Engineer: A tyrosine sits in a loop of the target, ribonuclease VapC from a Chloroflexota bacterium, and the binder, a nanobody, meets it with all three CDRs.

The target: MPLVFLDTNPIIRYLTQDDPGQAARARDLFEQAARGEVTLYVSESVVVEVVNVLSSRVTYHLPRREVVRHLGNIFSLRGFKIPGKQTYRRALELWVNTPSVRDFVDALSVAQAERLKIPTIASFDTDFDRFPTIKRLQP

The starting binder, numbered sequentially rather than by an antibody scheme: EVQLVESGGGQVETGGSLRLSCQASGSIFRFSRIAWFRQRPGKEREFVATIILGINTITYGSSVKGRFTISRDNAKSTVYLQMNSLKPEDTAVYYCYAYKLNTGSWGQGTQVTVSS

Predicted starting complex, target first:
């Protein structure tokens, strides 16, 4: 069973259907993965890029709840290898529940700190003050 | 080089209605998303409504939800913004925005003025 690195754009094509031909080919690939015929590796940088591309005001501007739903569906697909899934699920939960925080990466940093049991984040960005599980250290 | 032509702006009394049109050069199906934004006097440009064409997902800004409706006419390659129950706070320049891949394009805007 081959292991294949999955780039951002097949995920975007599949989720937005904005290129029907490429969306259909991405679906075929994902169905192969669901049948165990391929394993699709998804890196942290691709997860972050998918969230940003789907949610940005100047790209697709999907509501955060829709982005969370779409990523949750991807995370549940058989044949996807996504190290750190539970950290991403937590990051998405923080992000959707904290709409004043603009950057998904900030929510991801908090989720990673929580998993590592690191209680403090050094940052000039006061957005971190919005997360009750983390104390911001102003350098 | 995408051309977006807004039309339908003008003056209307409070409680009135207007319908804005956004026509893209060529087919609107070449885009992933068509959206409406507005810029009120002294304010930054704000989101009004969007349609994700491939999945027909429609979203509204909170200040216009229930009063404005985005729709499309595939035969005319046009996206509409139906604005009902207009308020003086809706006075703004309204912009059409089209997105495909890494490229976004703005129209030149159409003025909407809602008088008391």
């Amino acid at each position: 069973m081959p292991l294949v690195f999955l780039d951002t754009n097949p995920i975007i094509r599949y989720l937005t259907q904005d290129d029907p031909g490429q969306a259909a080919r991405a679906r075929d690939l994902f169905e192969q993965a669901a049948r165990g015929e391929v394993t699709l590796y998804v890196s942290e940088s691709v997860v972050v890029e998918v969230v940003n591309v789907l949610s940005s005001r100047v790209t697709y501007h999907l509501p955060r709840r829709e982005v969370v739903r779409h990523l949750g569906n991807i995370f549940s697909l058989r044949g996807f290898k996504i190290p750190g899934k539970q950290t991403y699920r937590r990051a998405l939960e923080l992000w959707v529940n904290t709409p004043s925080v603009r950057d998904f990466v900030d929510a991801l940093s908090v989720a990673q700190a929580e998993r590592l049991k690191i209680p403090t984040i050094a940052s000039f960005d006061t957005d971190f003050d919005r997360f009750p599980t983390i104390k911001r250290l102003q350098p | 080089e995408v051309q977006l032509v807004e039309s339908g702006g003008g003056q209307v009394e409070t409680g009135g209605s207007l319908r804005l049109s956004c026509q893209a050069s060529g087919s609107i199906f070449r885009f992933s998303r068509i959206a409406w934004f507005r810029q009120r006097p002294g304010k930054e440009r704000e989101f009004v409504a969007t349609i994700i064409l491939g999945i027909n997902t429609i979203t509204y800004g909170s200040s216009v939800k229930g009063r404005f409706t985005i729709s499309r006419d595939n035969a005319k390659s046009t996206v509409y913004l139906q604005m009902n129950s207009l308020k003086p706070e809706d006075t703004a320049v309204y912009y059409c925005y089209a997105y495909k891949l890494n490229t976004g394009s703005w129209g030149q805007g159409t003025q909407v003025t809602v008088s008391s």

Analyst: That is the target's Y60, in the stretch from R57 to P63, and the site also takes in T16 to P20. Every structure and change in binding here is computed, not measured.

Engineer: The first round is T57I+T59M+Y99R. The binder's T57 touches target L62, its T59 touches P63, and its Y99 lies against target T59 and Y60.

Analyst: A large predicted loss, with no reliable pose. Replacing an aromatic neighbour of Y60 with a charge may contribute, but the swaps can't be separated.

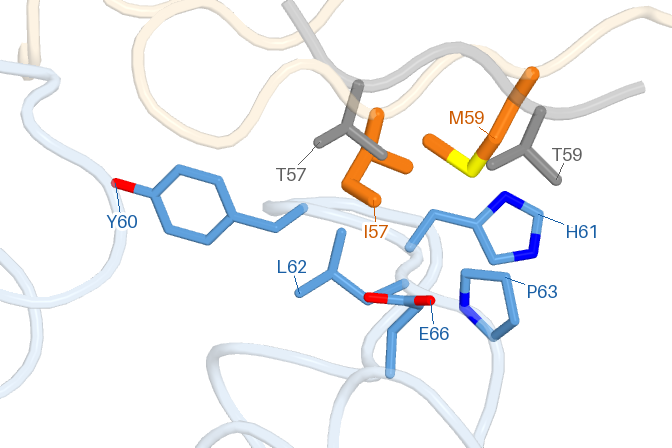
T59M and T57I near target L62 and P63, with old side chains gray, new ones orange and the target blue. Only one of the repeated predictions is pictured each time, with dashes for its possible hydrogen bonds; the text counts only contacts that most of the models share.

Engineer: What about F31Y+T59N+G104N? Of these, only binder T59 has a steady partner, target P63.

Analyst: Predicted affinity rises, making this the best design so far. Y31 settles against target D18 and P20, N59 grazes H61 and P63, and N104 has no steady partner. Binder S32 lets go of D18, while K100 gains contact with D18 and D19. Tyrosine may suit this acidic edge, though the round doesn't isolate it.

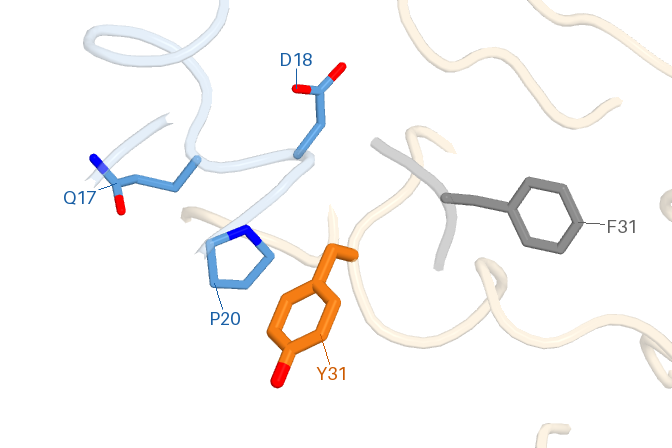
F31Y beside target Q17, D18 and P20.

Engineer: On that design, I55L+Y97N+L101P? I55 rests on target T16 and Q17. Y97 touches V58 and hydrogen-bonds to its backbone. L101 meets N9, I12 and R13, with backbone hydrogen bonds to D18 and Y60.

Analyst: It is predicted to bind far worse, and its placement is uncertain. Proline has no backbone NH to donate, which is one possible cause.

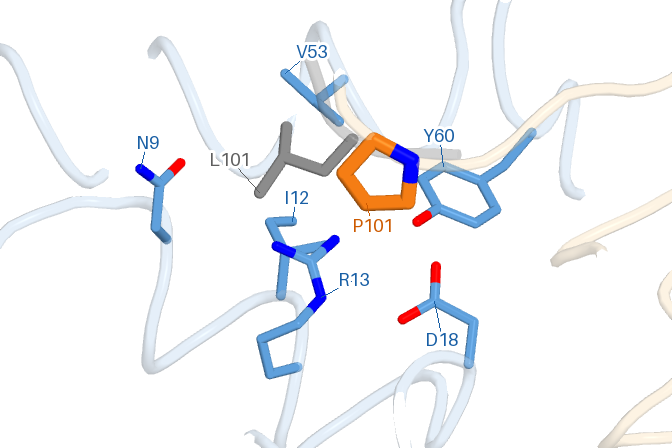
L101P near target R13, D18 and Y60.

Engineer: And Y31E+Y97N+K100N? Y31 and Y97 sit as before, and K100 touches target D18 and forms a salt bridge with D19.

Analyst: Predicted affinity is lower. E31 keeps its partners but brings negative charge near target D19. N97 hardly reaches V58, and N100 trades the salt bridge for a backbone hydrogen bond with R13. Poorer charge matching and lost packing could both matter.

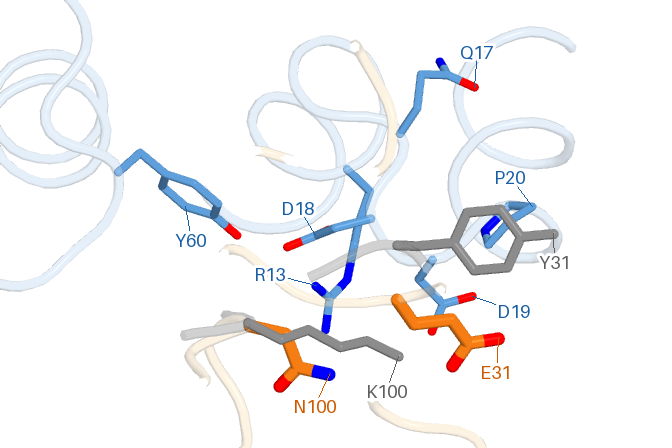
K100N and Y31E around target R13, D18 and D19.

Engineer: Next is I52F+G54M+K100H. I52 leans on target Y60 and L62, G54 brushes T16 and Q17, and K100 pairs with D19.

Analyst: Predicted affinity falls sharply, leaving no dependable pose. Two bulkier side chains may crowd CDR2, and histidine is mostly uncharged.

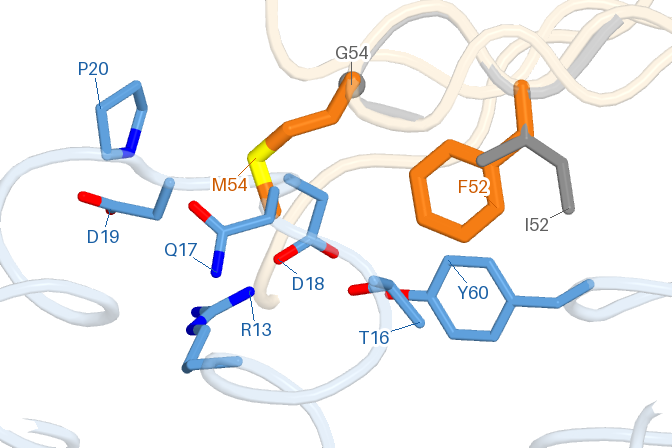
I52F and G54M near target T16, Q17 and Y60.

Engineer: What does I52V alone do at that contact with target Y60 and L62?

Analyst: It gives a predicted gain and becomes the best design so far. Valine keeps both partners, and binder N59 now hydrogen-bonds to the backbone of target H61. Having one carbon fewer perhaps lets CDR2 sit more snugly.

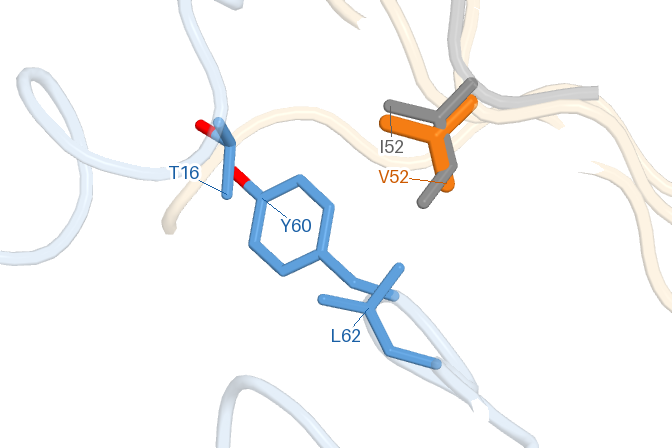
I52V against target Y60 and L62.

Engineer: Then S32L+G54A+K100R? S32 now has no steady partner, G54 skims target T16 and Q17, and K100 meets D18 and D19.

Analyst: That is expected to hurt badly. With no trustworthy pose, contacts can't say which swap is responsible.

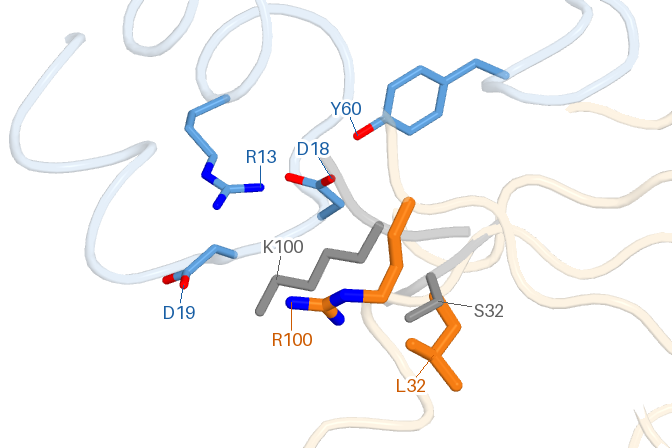
K100R and S32L near target D18, D19 and Y60.

Engineer: How about Y31F+R33K+Y97V? Y31 touches target D18 and P20, and Y97 holds V58. R33 hydrogen-bonds to the backbone of target R57 and T59, and lies against T59 and Y60.

Analyst: Predicted affinity is much lower, and no clear pose emerges. Lysine may not bridge backbone groups as arginine does, and valine lacks tyrosine's hydroxyl.

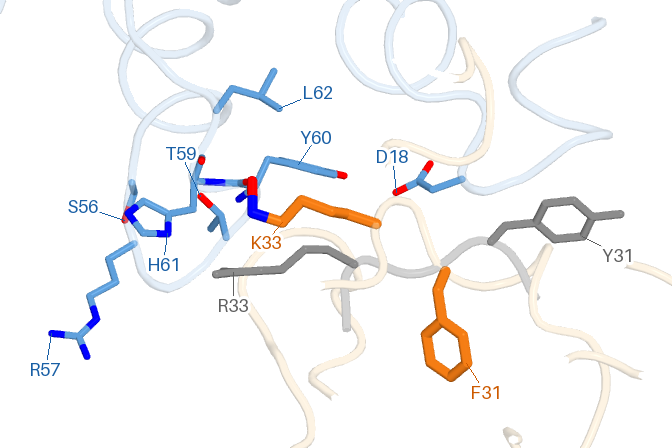
R33K and Y31F near target D18, R57, T59 and Y60.

Engineer: Consider Y31R+T50I+V52L. Y31 lies on target D18 and P20, T50 just reaches H61, and V52 meets Y60 and L62.

Analyst: The predicted loss is large, without a credible pose. Leucine could overfill position 52, though it doesn't come alone.

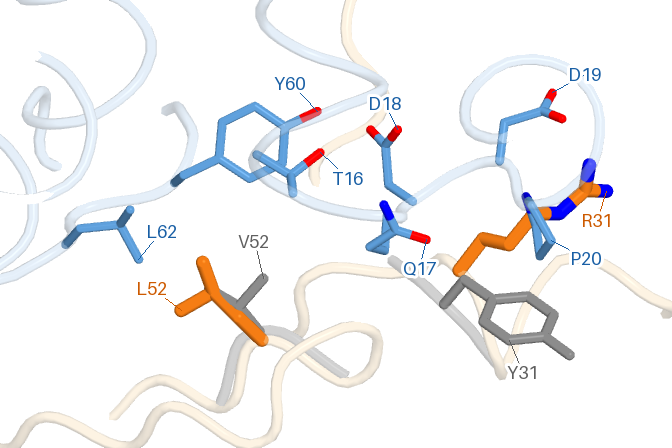
V52L and Y31R near target D18, P20, Y60 and L62.

Engineer: And G54A by itself, where glycine grazes target T16 and Q17?

Analyst: The design is predicted to bind worse. The methyl reaches target Q17 and binder S32 regains D18, but Y31 loses D18 and P20, and Y97 stops packing against V58. One added contact seems to shift others out of place.

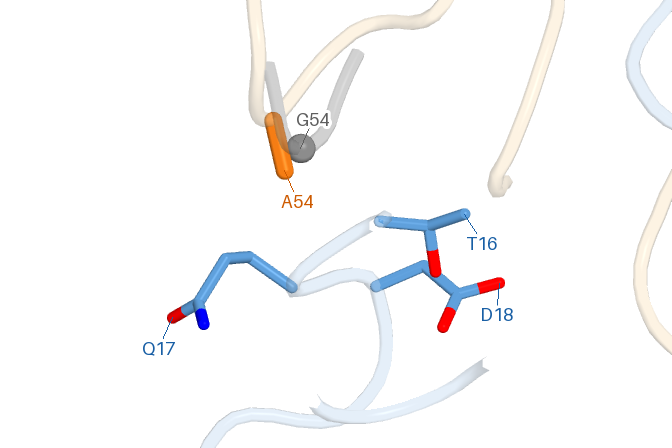
G54A beside target T16, Q17 and D18.

Engineer: What of Y31F alone, at the contact with target D18 and P20?

Analyst: Predicted affinity falls. F31 has no steady partner, and binder K100 loses its salt bridge to target D19, although S32 returns to D18. Only a hydroxyl is gone, so it probably helps seat the ring at this polar edge.

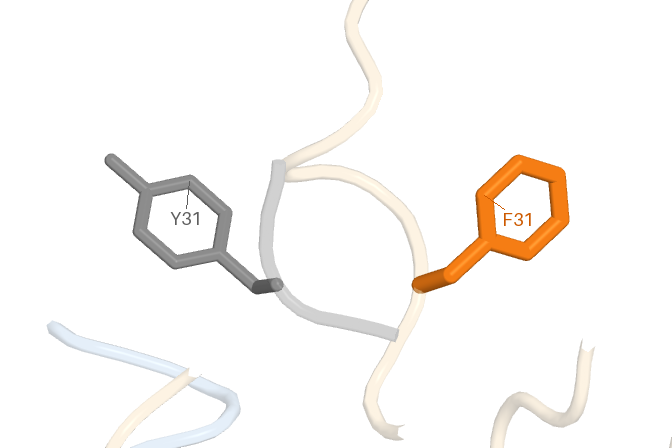
Y31F, with no target residue close enough to draw.

Engineer: Now N59F. The asparagine touches target P63 and hydrogen-bonds to the backbone of H61.

Analyst: That brings a large predicted loss. The ring still touches P63 but cannot make the hydrogen bond, and binder Y31 leaves target D18 and P20. A small polar side chain apparently fits better.

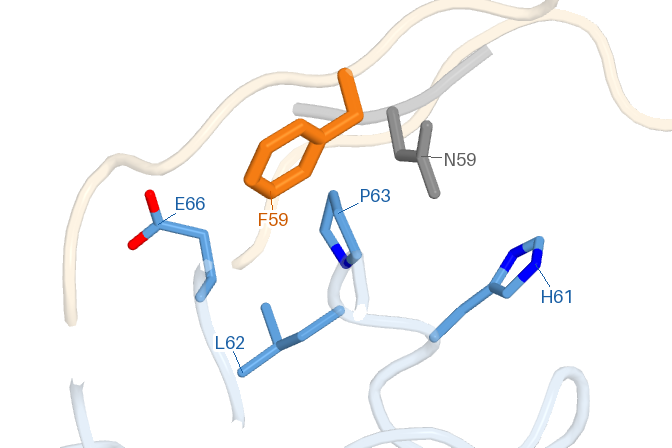
N59F near target H61, L62 and P63.

Engineer: What happens with Y31W+R33N+Y99K? Y31 meets target D18 and P20, R33 holds the backbone of R57 and T59, and both R33 and Y99 lie against T59 and Y60.

Analyst: Predicted affinity drops steeply, and the pose is unreliable. Changing two of Y60's neighbours together may undo the centre of the interface.

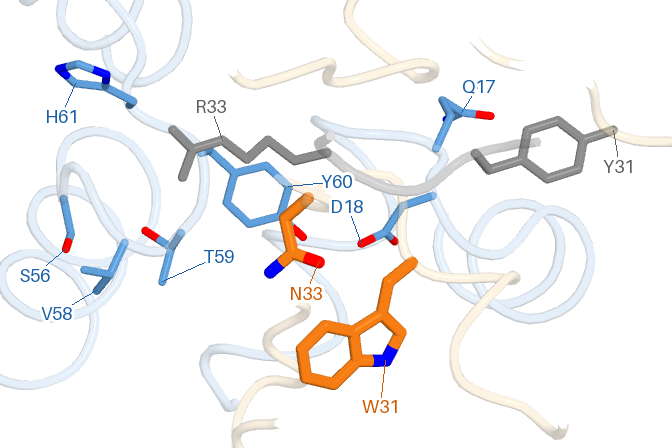
R33N and Y31W near target D18, T59 and Y60.

Engineer: And I28P+G54A+K100R? I28 has no steady partner, G54 skims target T16 and Q17, and K100 touches D18 and pairs with D19.

Analyst: A large predicted gain makes this the best design so far. A54 touches target Q17, and R100 hydrogen-bonds to the backbone of D18. Binder L101 picks up D19 but gives up N9, I12 and its hydrogen bond to D18. P28 makes no steady contact, though it might stiffen CDR1. The contacts don't explain so large a change. G54A alone gives a predicted loss, as does G54A+K100R with S32L, so context evidently matters.

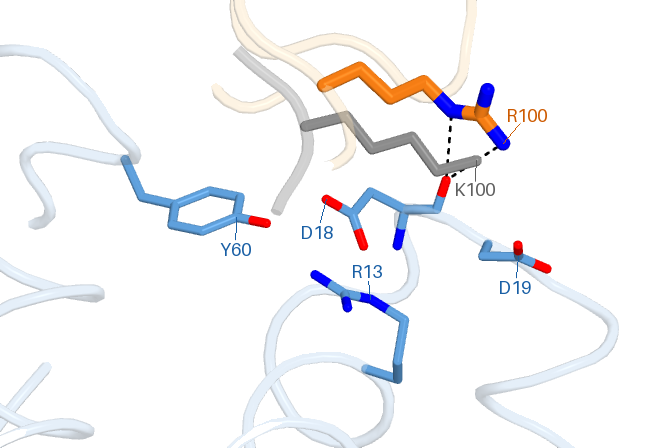
K100R near target R13, D18 and D19.

Engineer: From there, Y99L? The tyrosine lies against target T59 and Y60.

Analyst: It is expected to hurt greatly. Leucine keeps target T59 but loses Y60. Binder F37 also leaves R57, and Y97 loses its hydrogen bond to V58. The ring likely braces the binder along this loop.

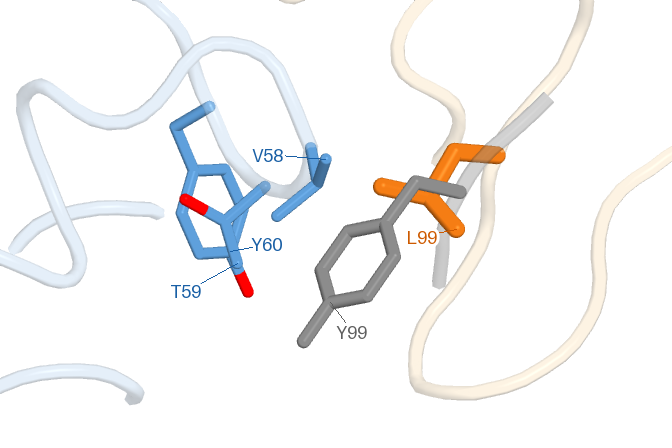
Y99L beside target V58, T59 and Y60.

Engineer: What about I55N, where isoleucine rests on target T16 and Q17?

Analyst: Predicted affinity is far lower, with no convincing pose. As this is a lone swap, the isoleucine's nonpolar packing probably matters, even against polar residues.

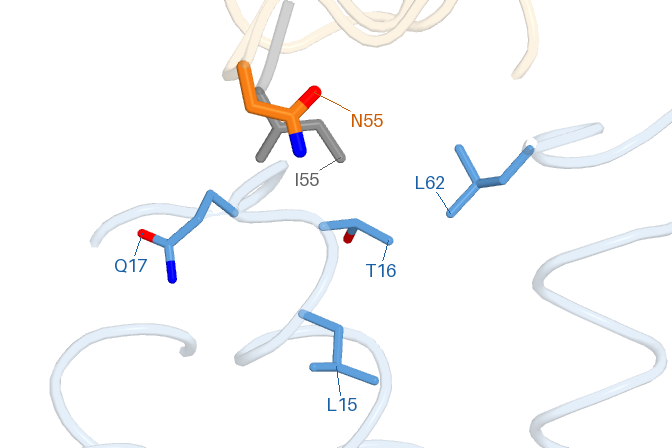
I55N near target T16, Q17 and L62.

Engineer: Which design is best overall?

Analyst: The one carrying I28P+F31Y+I52V+G54A+T59N+K100R+G104N. It has a confidently modelled interface and is predicted to bind far better than the start.

Its sequence: EVQLVESGGGQVETGGSLRLSCQASGSPFRYSRIAWFRQRPGKEREFVATIVLAINTINYGSSVKGRFTISRDNAKSTVYLQMNSLKPEDTAVYYCYAYRLNTNSWGQGTQVTVSS

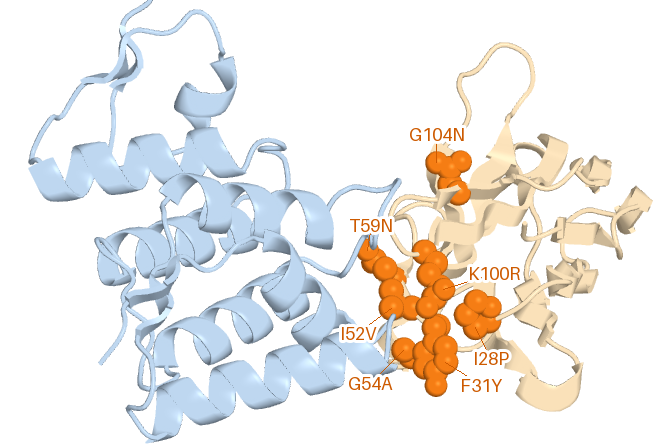
The whole final complex, with the target pale blue, the binder pale orange and changed side chains as orange spheres.

Engineer: So what does this target want from a binder?

Analyst: The predictions favor surrounding target Y60 with the binder's aromatic Y99, compact nonpolar V52 and long R33. They favor hydrogen bonds to that loop's backbone from binder R33, Y97 and N59, though R33 and Y97 are never swapped alone. At the target's T16 to P20 stretch, they favor nonpolar I55, tyrosine at 31 and probably a positive side chain at 100. P28, A54 and R100 are supported only as a set.

On the binder, they argue against losing the ring at 99 or the hydroxyl at 31, a bulky ring at 59 and asparagine at 55. Less certainly, they disfavor extra bulk at 32 or 52, proline at 101 and negative charge near target D19.